# Designing a minibinder against acyl-homoserine-lactone synthase

The target is an acyl-homoserine-lactone synthase from Acetobacteraceae.

Target sequence: MVDIVTAYNRGHFATLLDSMFEDRKNVFIDLLRWDLPVIDGRLEVDQFDDDYAVYLLISDPAQNHMGSMRLLPTDRAHILGDIFPFLCTEEIPKGHEAMEITRLCLCPGLPALVRLQIRNRLISGMVDYALLHSIKTFTGVVTERFFSQVLAMGWRCEPLELPQMVNGTTIVAFRIDIDFNTPHLLDEAGIYVPGEIQSSLEKERQRMEQKNAE

Starting binder: MSEPLSDEELDRLVKSLIERAKRDPDEVERELVRLARENADNLRRLVEIANKYRDEVPRSLVEVFLVVFAELHKGSPAYQAAEAFLERRRN

Structure prediction before any mutation:
């Protein structure tokens, strides 16, 4: 099950979010050596982790982080628009129908096959989220190596500019166009896992029904 | 395998499903599953036409599509692997 966490429900996920921010430090700073600030010696949090961020999370039964991604609205400050605008030749995709995929983070302590399954579940949940929220476009900024993985998923994905060398690393901005055929395209690539956010939505619906009966 | 529906038939069907899903999403789910079982291309082509009317597709029909995709993809390797992993952890 993929949990959808926003400003409205994050109080229920405080332990999971803390675990996620610790894993973001372990992955992006300790393993990938990104030059990012560390909070309290253990957490990776940036200026985009505000009330407008949407988190997709997978946890174990004890609420330990197993994998996550952060979706940013594009009609506000975001990574492509504010940090890497030169990665887009044309006008940067923006608006209420476009979100930015950031901080895809898999727990490094998990076996490789488990991490792949967690990634596929997060990607599938992201697509289902987009369809339910009328999101037509995702953008992202990744290394060229990760961009090859994004293309291999079989969905409608294209680069927004030629790859650029930035501080010794080749990075690419991309767009993914989401529509009702996208689950089928991911399934053909062996990626699509249905029902990941539907279970979370069912739990939220049951919680609202119990509240109304009280 | 039955003959494919025409684009015109699918267009009329999509417009009908938009309204019917607001009132009876379970009935729409059953019809979409039946169409997919009659001819594998019917659902794919219906989805392409639904994309043309995307701004008119209500949340209730999107939810039905996601349930139908889940039902038709239960046998997929990715779904089976995820389900088996979760069952082992619970048991």
């Amino acid at each position: 099950m993929v949990d959808i966490v926003t400003a409205y429900n994050r109080g229920h996920f405080a332990t999971l979010l803390d675990s996620m921010f610790e894993d973001r430090k372990n992955v992006f700073i300790d393993l990938l050596r990104w030059d990012l600030p560390v909070i309290d010696g253990r957490l990776e949090v940036d200026q985009f982790d505000d009330d407008y961020a949407v988190y997709l999370l997978i946890s174990d039964p004890a609420q330990n982080h197993m994998g996550s991604m952060r979706l940013l609205p594009t009609d506000r400050a975001h990574i492509l628009g504010d940090i890497f605008p030169f990665l887009c030749t044309e006008e940067i995709p923006k608006g209420h129908e476009a979100m930015e995929i950031t901080r895809l983070c898999l727990c490094p302590g998990l076996p490789a096959l488990v991490r792949l399954q967690i990634r596929n579940r997060l990607i599938s949940g992201m697509v289902d989220y987009a369809l339910l929220h009328s999101i037509k476009t995702f953008t992202g900024v990744v290394t060229e190596r990760f961009f090859s993985q994004v293309l291999a998923m079989g969905w409608r994905c294209e680069p927004l500019e030629l790859p650029q060398m930035v501080n010794g690393t080749t990075i690419v901005a991309f767009r993914i166009d989401i529509d009702f055929n996208t689950p089928h395209l991911l399934d053909e690539a062996g990626i699509y896992v249905p029902g990941e956010i539907q279970s979370s939505l069912e739990k939220e619906r049951q919680r609202m029904e119990q509240k109304n009966a009280e | 395998m039955s003959e494919p529906l025409s684009d015109e038939e699918l267009d009329r069907l999509v417009k009908s499903l938009i309204e019917r899903a607001k009132r009876d999403p379970d009935e729409v789910e059953r019809e979409l599953v039946r169409l997919a079982r009659e001819n594998a291309d019917n659902l794919r082509r219906l989805v392409e036409i639904a994309n043309k009317y995307r701004d008119e597709v209500p949340r209730s029909l999107v939810e039905v599509f996601l349930v139908v995709f889940a039902e038709l993809h239960k046998g997929s390797p990715a779904y089976q692997a995820a389900e088996a992993f979760l069952e082992r952890r619970r048991n």

The structures and binding effects described here, however plausible, are computed predictions and not measurements.

## Variant 1

What does R59P do to the starting design, the first baseline?

Predicted binding is greatly reduced. Binder R59 only grazes target L132, H133 and L201, yet the variant has no reliable binding pose. Proline probably distorts binder helix 4, which also carries the interface residues V62 and L66.

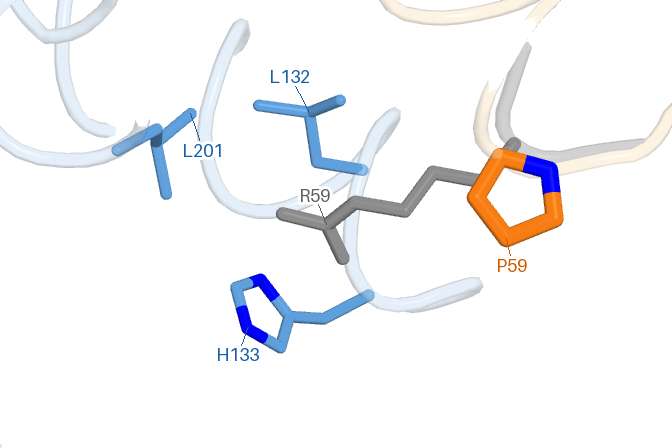
R59P beside target L132, H133 and L201, with the old side chain gray, the new one orange and target residues blue. Throughout, dashed lines are the polar contacts of just the one model drawn; the text counts only contacts that most of the models share.

## Variant 2

How does R54W+L66T fare?

It is predicted to be strongly deleterious, with no dependable pose. Binder R54, in helix 3, hydrogen-bonds to the backbone of target I135 and I178, while binder L66 rests against target D128 and L132. Tryptophan cannot reproduce arginine's bonding, and threonine offers less nonpolar surface, so either could be responsible.

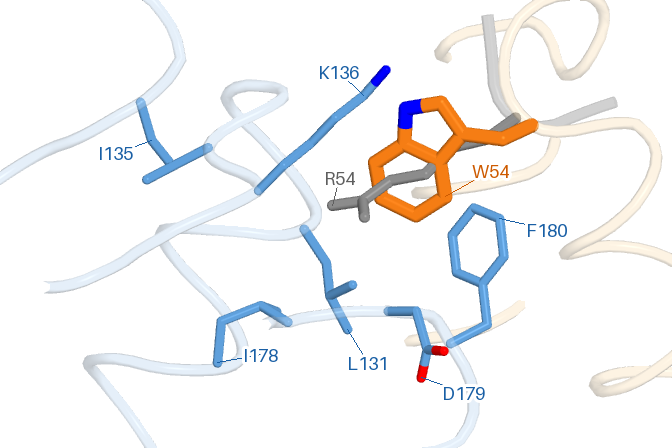
R54W near target I135, K136, I178 and F180.

## Variant 3

What follows from F69R, in helix 4?

Predicted binding is improved. Arginine keeps phenylalanine's contact with target P183 and adds a hydrogen bond to the backbone of target F180. A long aliphatic stem with a polar tip seems to suit this site. F69R joins the baseline.

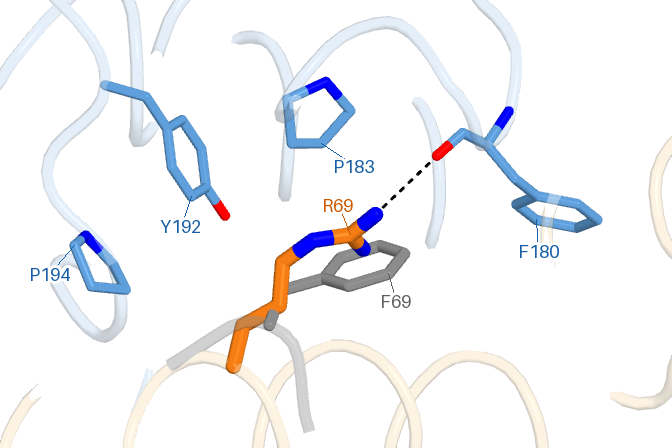
F69R with target F180, P183, Y192 and P194.

## Variant 4

How does R54Y+R69N compare with this baseline?

Predicted binding is sharply reduced. Binder Y54 still lies against target K136, D179 and F180 but lacks arginine's backbone hydrogen bonds. The short N69 loses the bond to target F180 and only brushes P183. Lost backbone bonding is a likely cause, though the two effects cannot be separated.

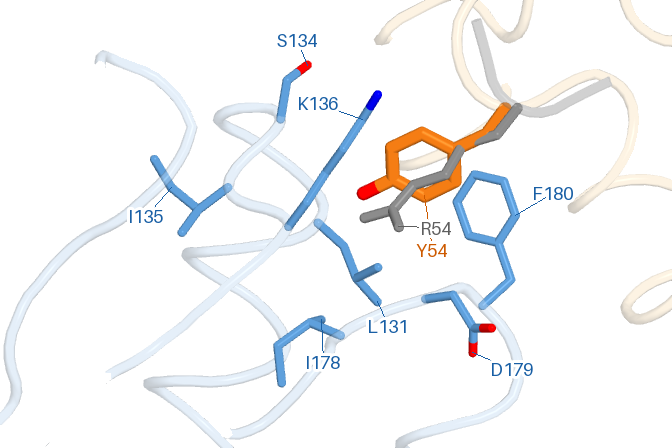
R54Y among target I135, K136, I178, D179 and F180.

## Variant 5

What is the effect of V47I+R69H+E83M?

The combination is predicted to be deleterious. Binder I47 keeps its contact with target F180, and position 83 stays off the interface. Binder H69 meets target P183 and Y192 but loses the F180 backbone bond, plausibly the main cost. Binder R44 also leaves target H184.

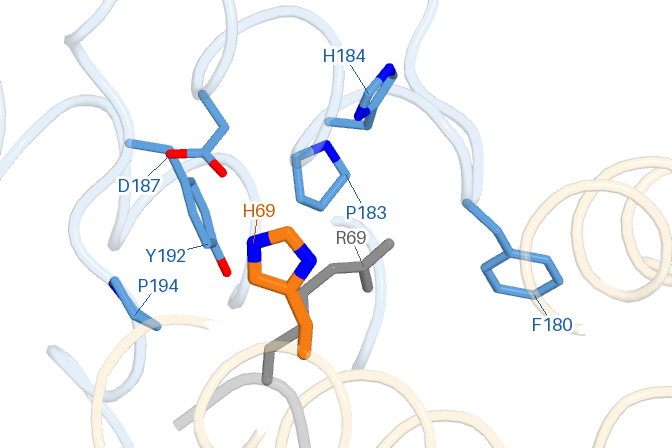
R69H near target F180, P183 and Y192.

## Variant 6

Does N51S, in helix 3, change anything?

Yes, predicted binding is reduced. Binder N51 sits against target D179 and F180 and hydrogen-bonds to the F180 backbone. Serine is also polar but only skims these residues, apparently because it is shorter.

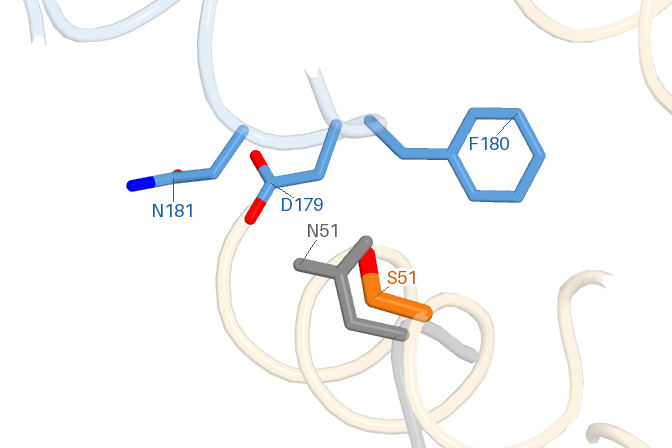
N51S beside target D179, F180 and N181.

## Variant 7

What happens with V62H+R69W?

Predicted binding is greatly reduced, and no convincing complex forms. Binder V62 occupies a hydrophobic patch of target L131, L132 and F180, where a polar histidine probably fits poorly. Bulky tryptophan may also forfeit the backbone bond of binder R69.

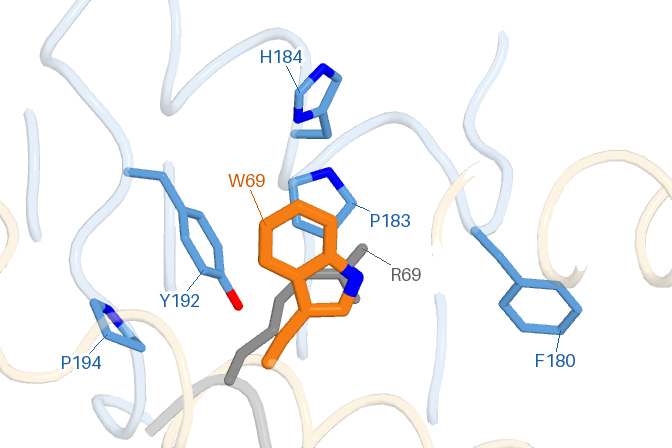
R69W near target F180, P183, H184 and Y192.

## Variant 8

Where does N51I+R54H+A70L lead?

It is predicted to be strongly deleterious, leaving the pose uncertain. Binder N51 and R54, both bonded to target backbone, are replaced together, which could explain the result. Binder A70 only grazes target P194, G195 and Q198, and leucine's own effect is unknown.

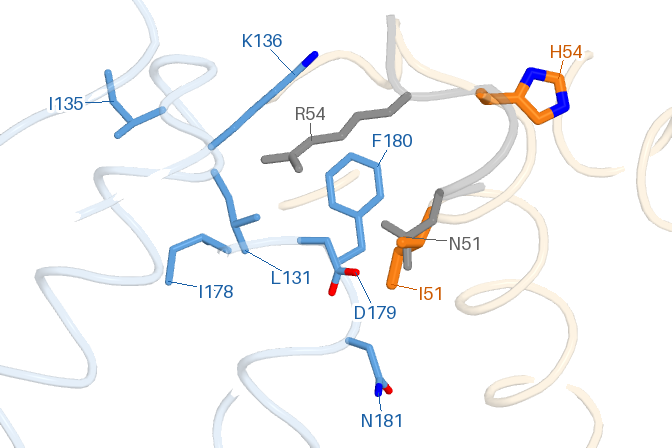
R54H and N51I, overlaid on the baseline pose, near target I135, I178, D179 and F180.

## Variant 9

What does H73Y+R88E do?

Predicted binding is essentially unchanged. Tyrosine at binder position 73 leans on target P194 as histidine does, and position 88 has no lasting contact either way. Binder E63 loses a salt bridge to target R205 without evident net cost. Neither replacement is kept.

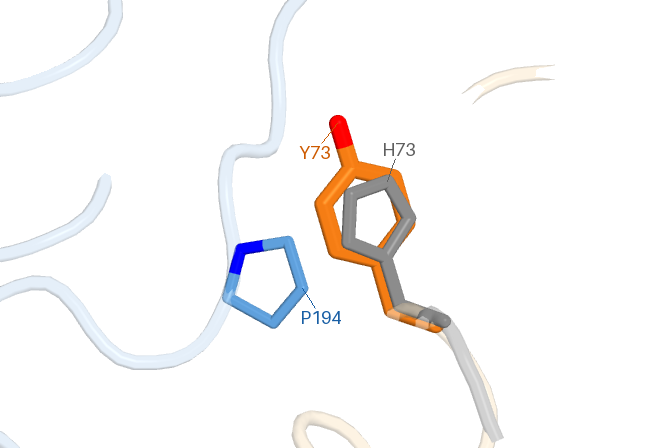
H73Y beside target P194.

## Variant 10

How does the design respond to N51F+V62A+A70S?

Predicted binding is much reduced, with no trustworthy pose. Phenylalanine lacks the hydrogen-bonding amide of binder N51, and alanine would cover less of target L131, L132 and F180 than binder V62 does. Both are plausible causes, and A70S cannot be judged separately.

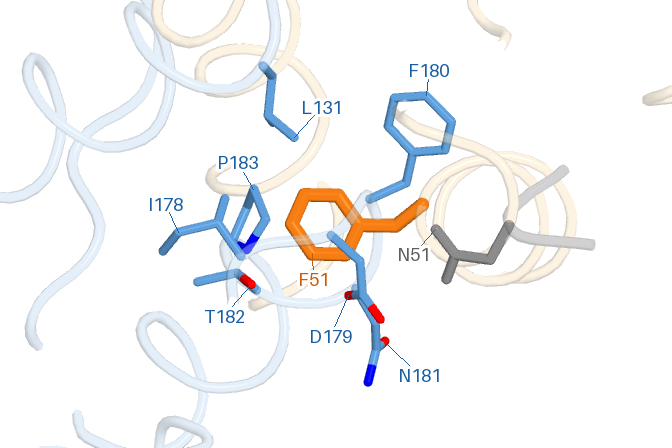
N51F, overlaid on the baseline pose, near target D179, F180 and N181.

## Variant 11

What about R69M alone?

It is predicted to be strongly deleterious. Methionine preserves the contact with target P183 but cannot donate a hydrogen bond to the F180 backbone. New contacts elsewhere, including binder A70 and Y79 with target P194, do not compensate. This suggests that arginine's polar tip matters.

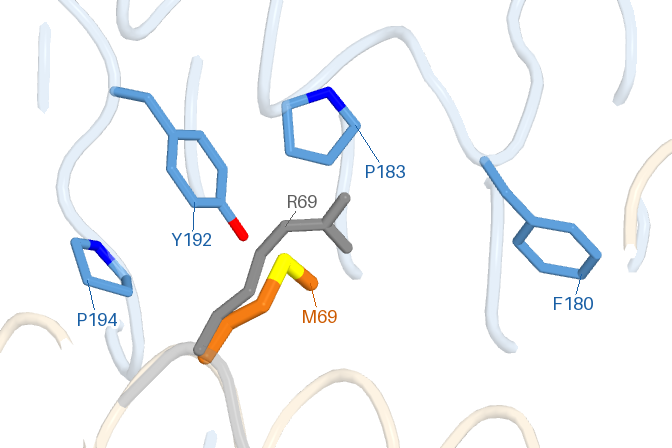
R69M with target F180, P183, Y192 and P194.

## Variant 12

What comes of E48T+N51H+R69M?

Predicted binding is greatly reduced, and the binder cannot be placed reliably. R69M is already costly alone, and N51H alters the other binder residue bonded to the target F180 backbone. Binder E48 only brushes target N181, so its part is unclear.

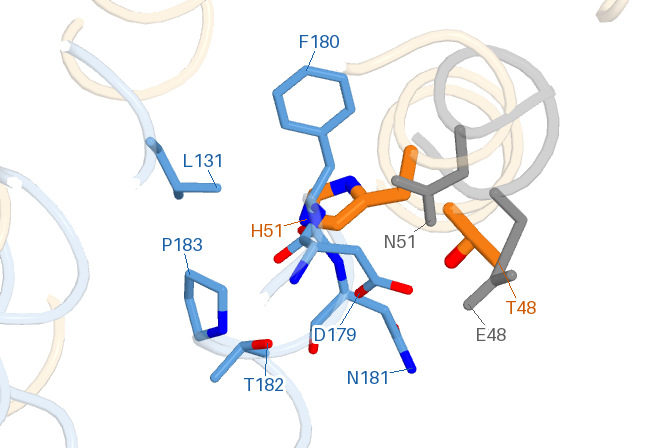
N51H and E48T, overlaid on the baseline pose, near target D179, F180 and N181.

## Variant 13

How does V47L+H73Y fare?

The pair is predicted to be beneficial. Binder L47 and Y73 keep their predecessors' partners, target F180 and P194 respectively. Nearby, binder N51 gains a hydrogen bond to target D179, and binder R69 reaches target Y192. The larger side chains may settle the helices more snugly, but neither earns the credit alone. Both enter the baseline.

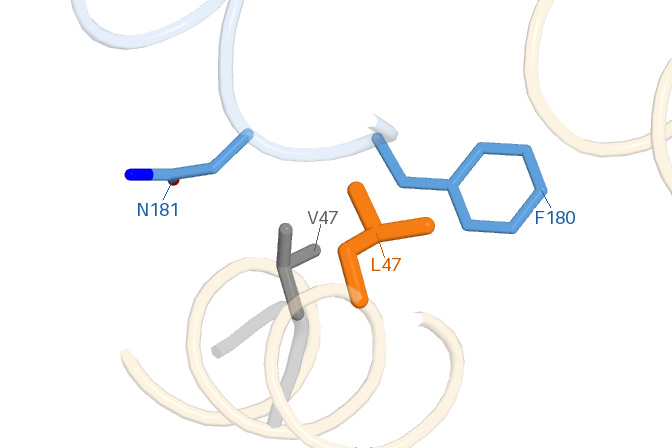
V47L beside target F180 and N181.

## Variant 14

Does F85V, in helix 5, matter?

It is predicted to be neutral. Neither side chain holds a steady contact with the target, which probably explains the tolerance. The baseline keeps F85.

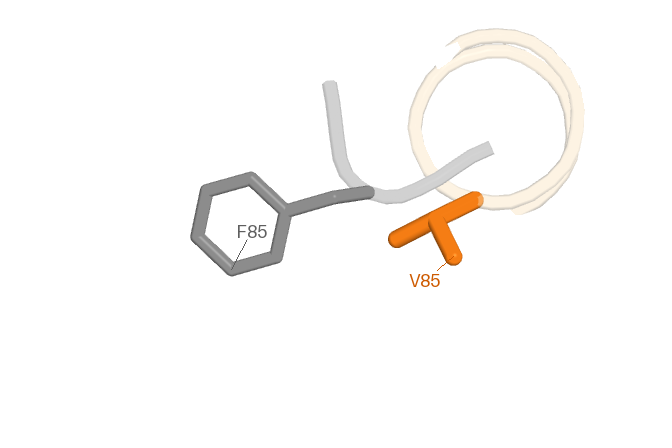
F85V, with the baseline binder overlaid on the new pose and no target residue close enough to draw.

## Variant 15

What does N51S do on the present baseline?

Predicted binding is again reduced. This time serine keeps the bond to the target F180 backbone, but loses both the packing against F180 and the hydrogen bond to target D179. Asparagine's amide seems able to serve both neighbours at once.

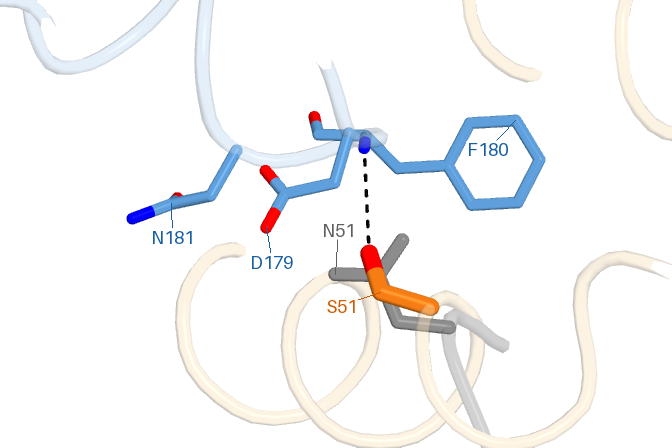
N51S with target D179, F180 and N181.

## Variant 16

What is the result of E48A+A78G?

It is predicted to be deleterious. In this baseline binder E48 touches and hydrogen-bonds to target N181, and alanine does neither. Binder position 78 has no steady partner, though glycine could loosen helix 5. Either replacement may contribute.

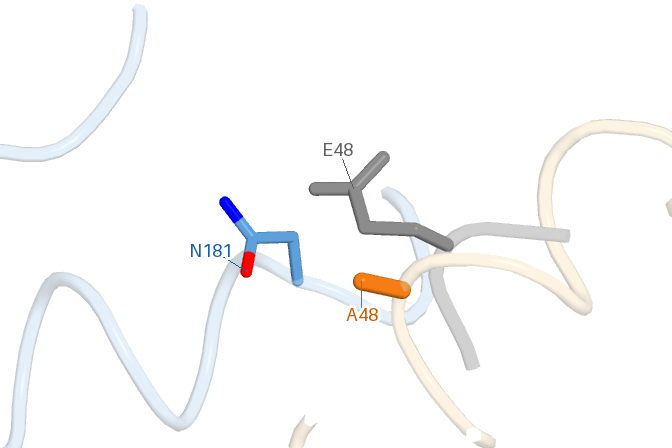
E48A beside target N181.

## Variant 17

How does R44Q+R69F compare?

Predicted binding is reduced. Binder Q44 still meets target H184. Binder F69 retains target P183 but gives up Y192 and the F180 backbone bond. That loss is the likelier cause, in line with variant 3, even though binder Y73 and Y79 gain contacts.

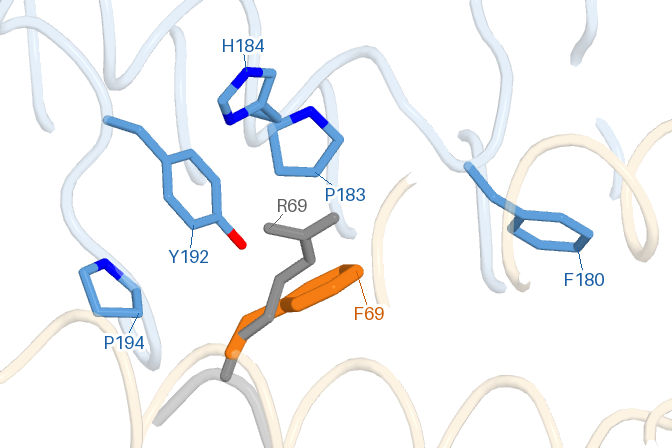
R69F near target F180, P183 and Y192.

## Variant 18

What happens with L5M+A70M+A78G?

Predicted binding is improved. Binder M70 lies against target P194 and G195, which alanine scarcely reaches. Binder Y73 gains contact with target P183 and a bond to the H184 backbone, and binder E63 forms a salt bridge with target R205, although binder L47 leaves target F180. Binder M5 has no steady contact and G78 only skims the surface, so the long, flexible M70 is the likeliest contributor, but it is not tested alone. All three are kept.

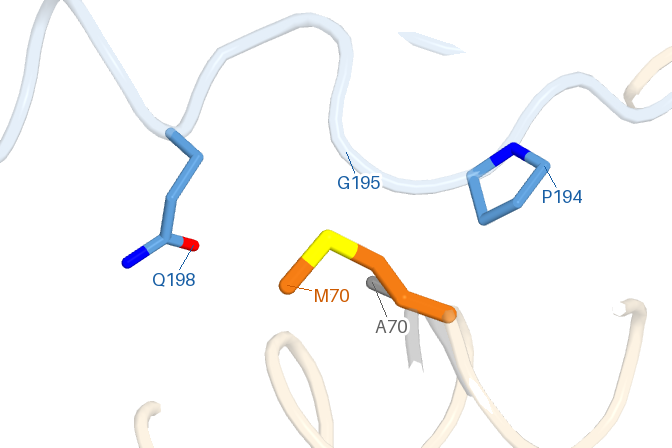
A70M beside target P194, G195 and Q198.

## What this target wants from a binder

The best design is variant 18, which carries L5M+V47L+F69R+A70M+H73Y+A78G. Its predicted binding is greatly improved over the start, and its interface is modelled with confidence.

Final binder: MSEPMSDEELDRLVKSLIERAKRDPDEVERELVRLARENADNLRRLLEIANKYRDEVPRSLVEVFLVVRMELYKGSPGYQAAEAFLERRRN

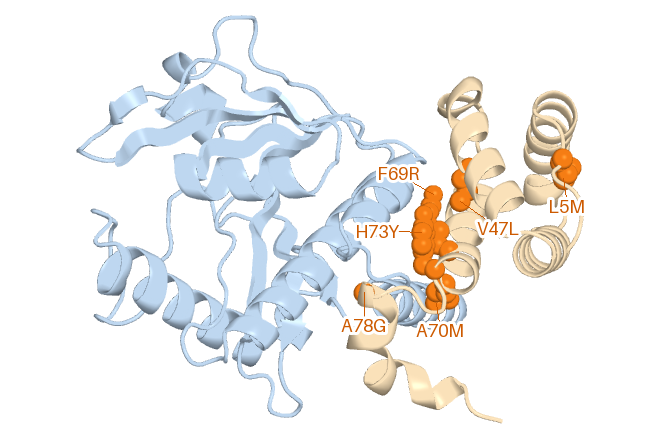
The final complex, with the target pale blue, the binder pale orange and side chains that differ from the start as orange spheres.

The predictions favor an interface carried by binder helices 3 and 4. Nonpolar A50, V57, V62 and F65 surround target F180, while binder V62 and L66 cover target L132.

Around this patch they favor polar side chains that reach exposed target backbone: asparagine at binder position 51 and arginine at 54 and 69. Single replacements support positions 51 and 69, whereas R54 is only replaced in combinations. R69's backbone bond is not seen in the final model, so its packing against target P183 and Y192 may count too. With less certainty, the predictions favor glutamate at 48 beside target N181, and methionine at 70 and tyrosine at 73 around target P194.

They argue against proline within helix 4, a shorter side chain at 51 and purely nonpolar ones at 69. Combined replacements also caution against aromatic residues at 54 and small or polar ones at 62. Peripheral binder positions 85 and 88 appear tolerant.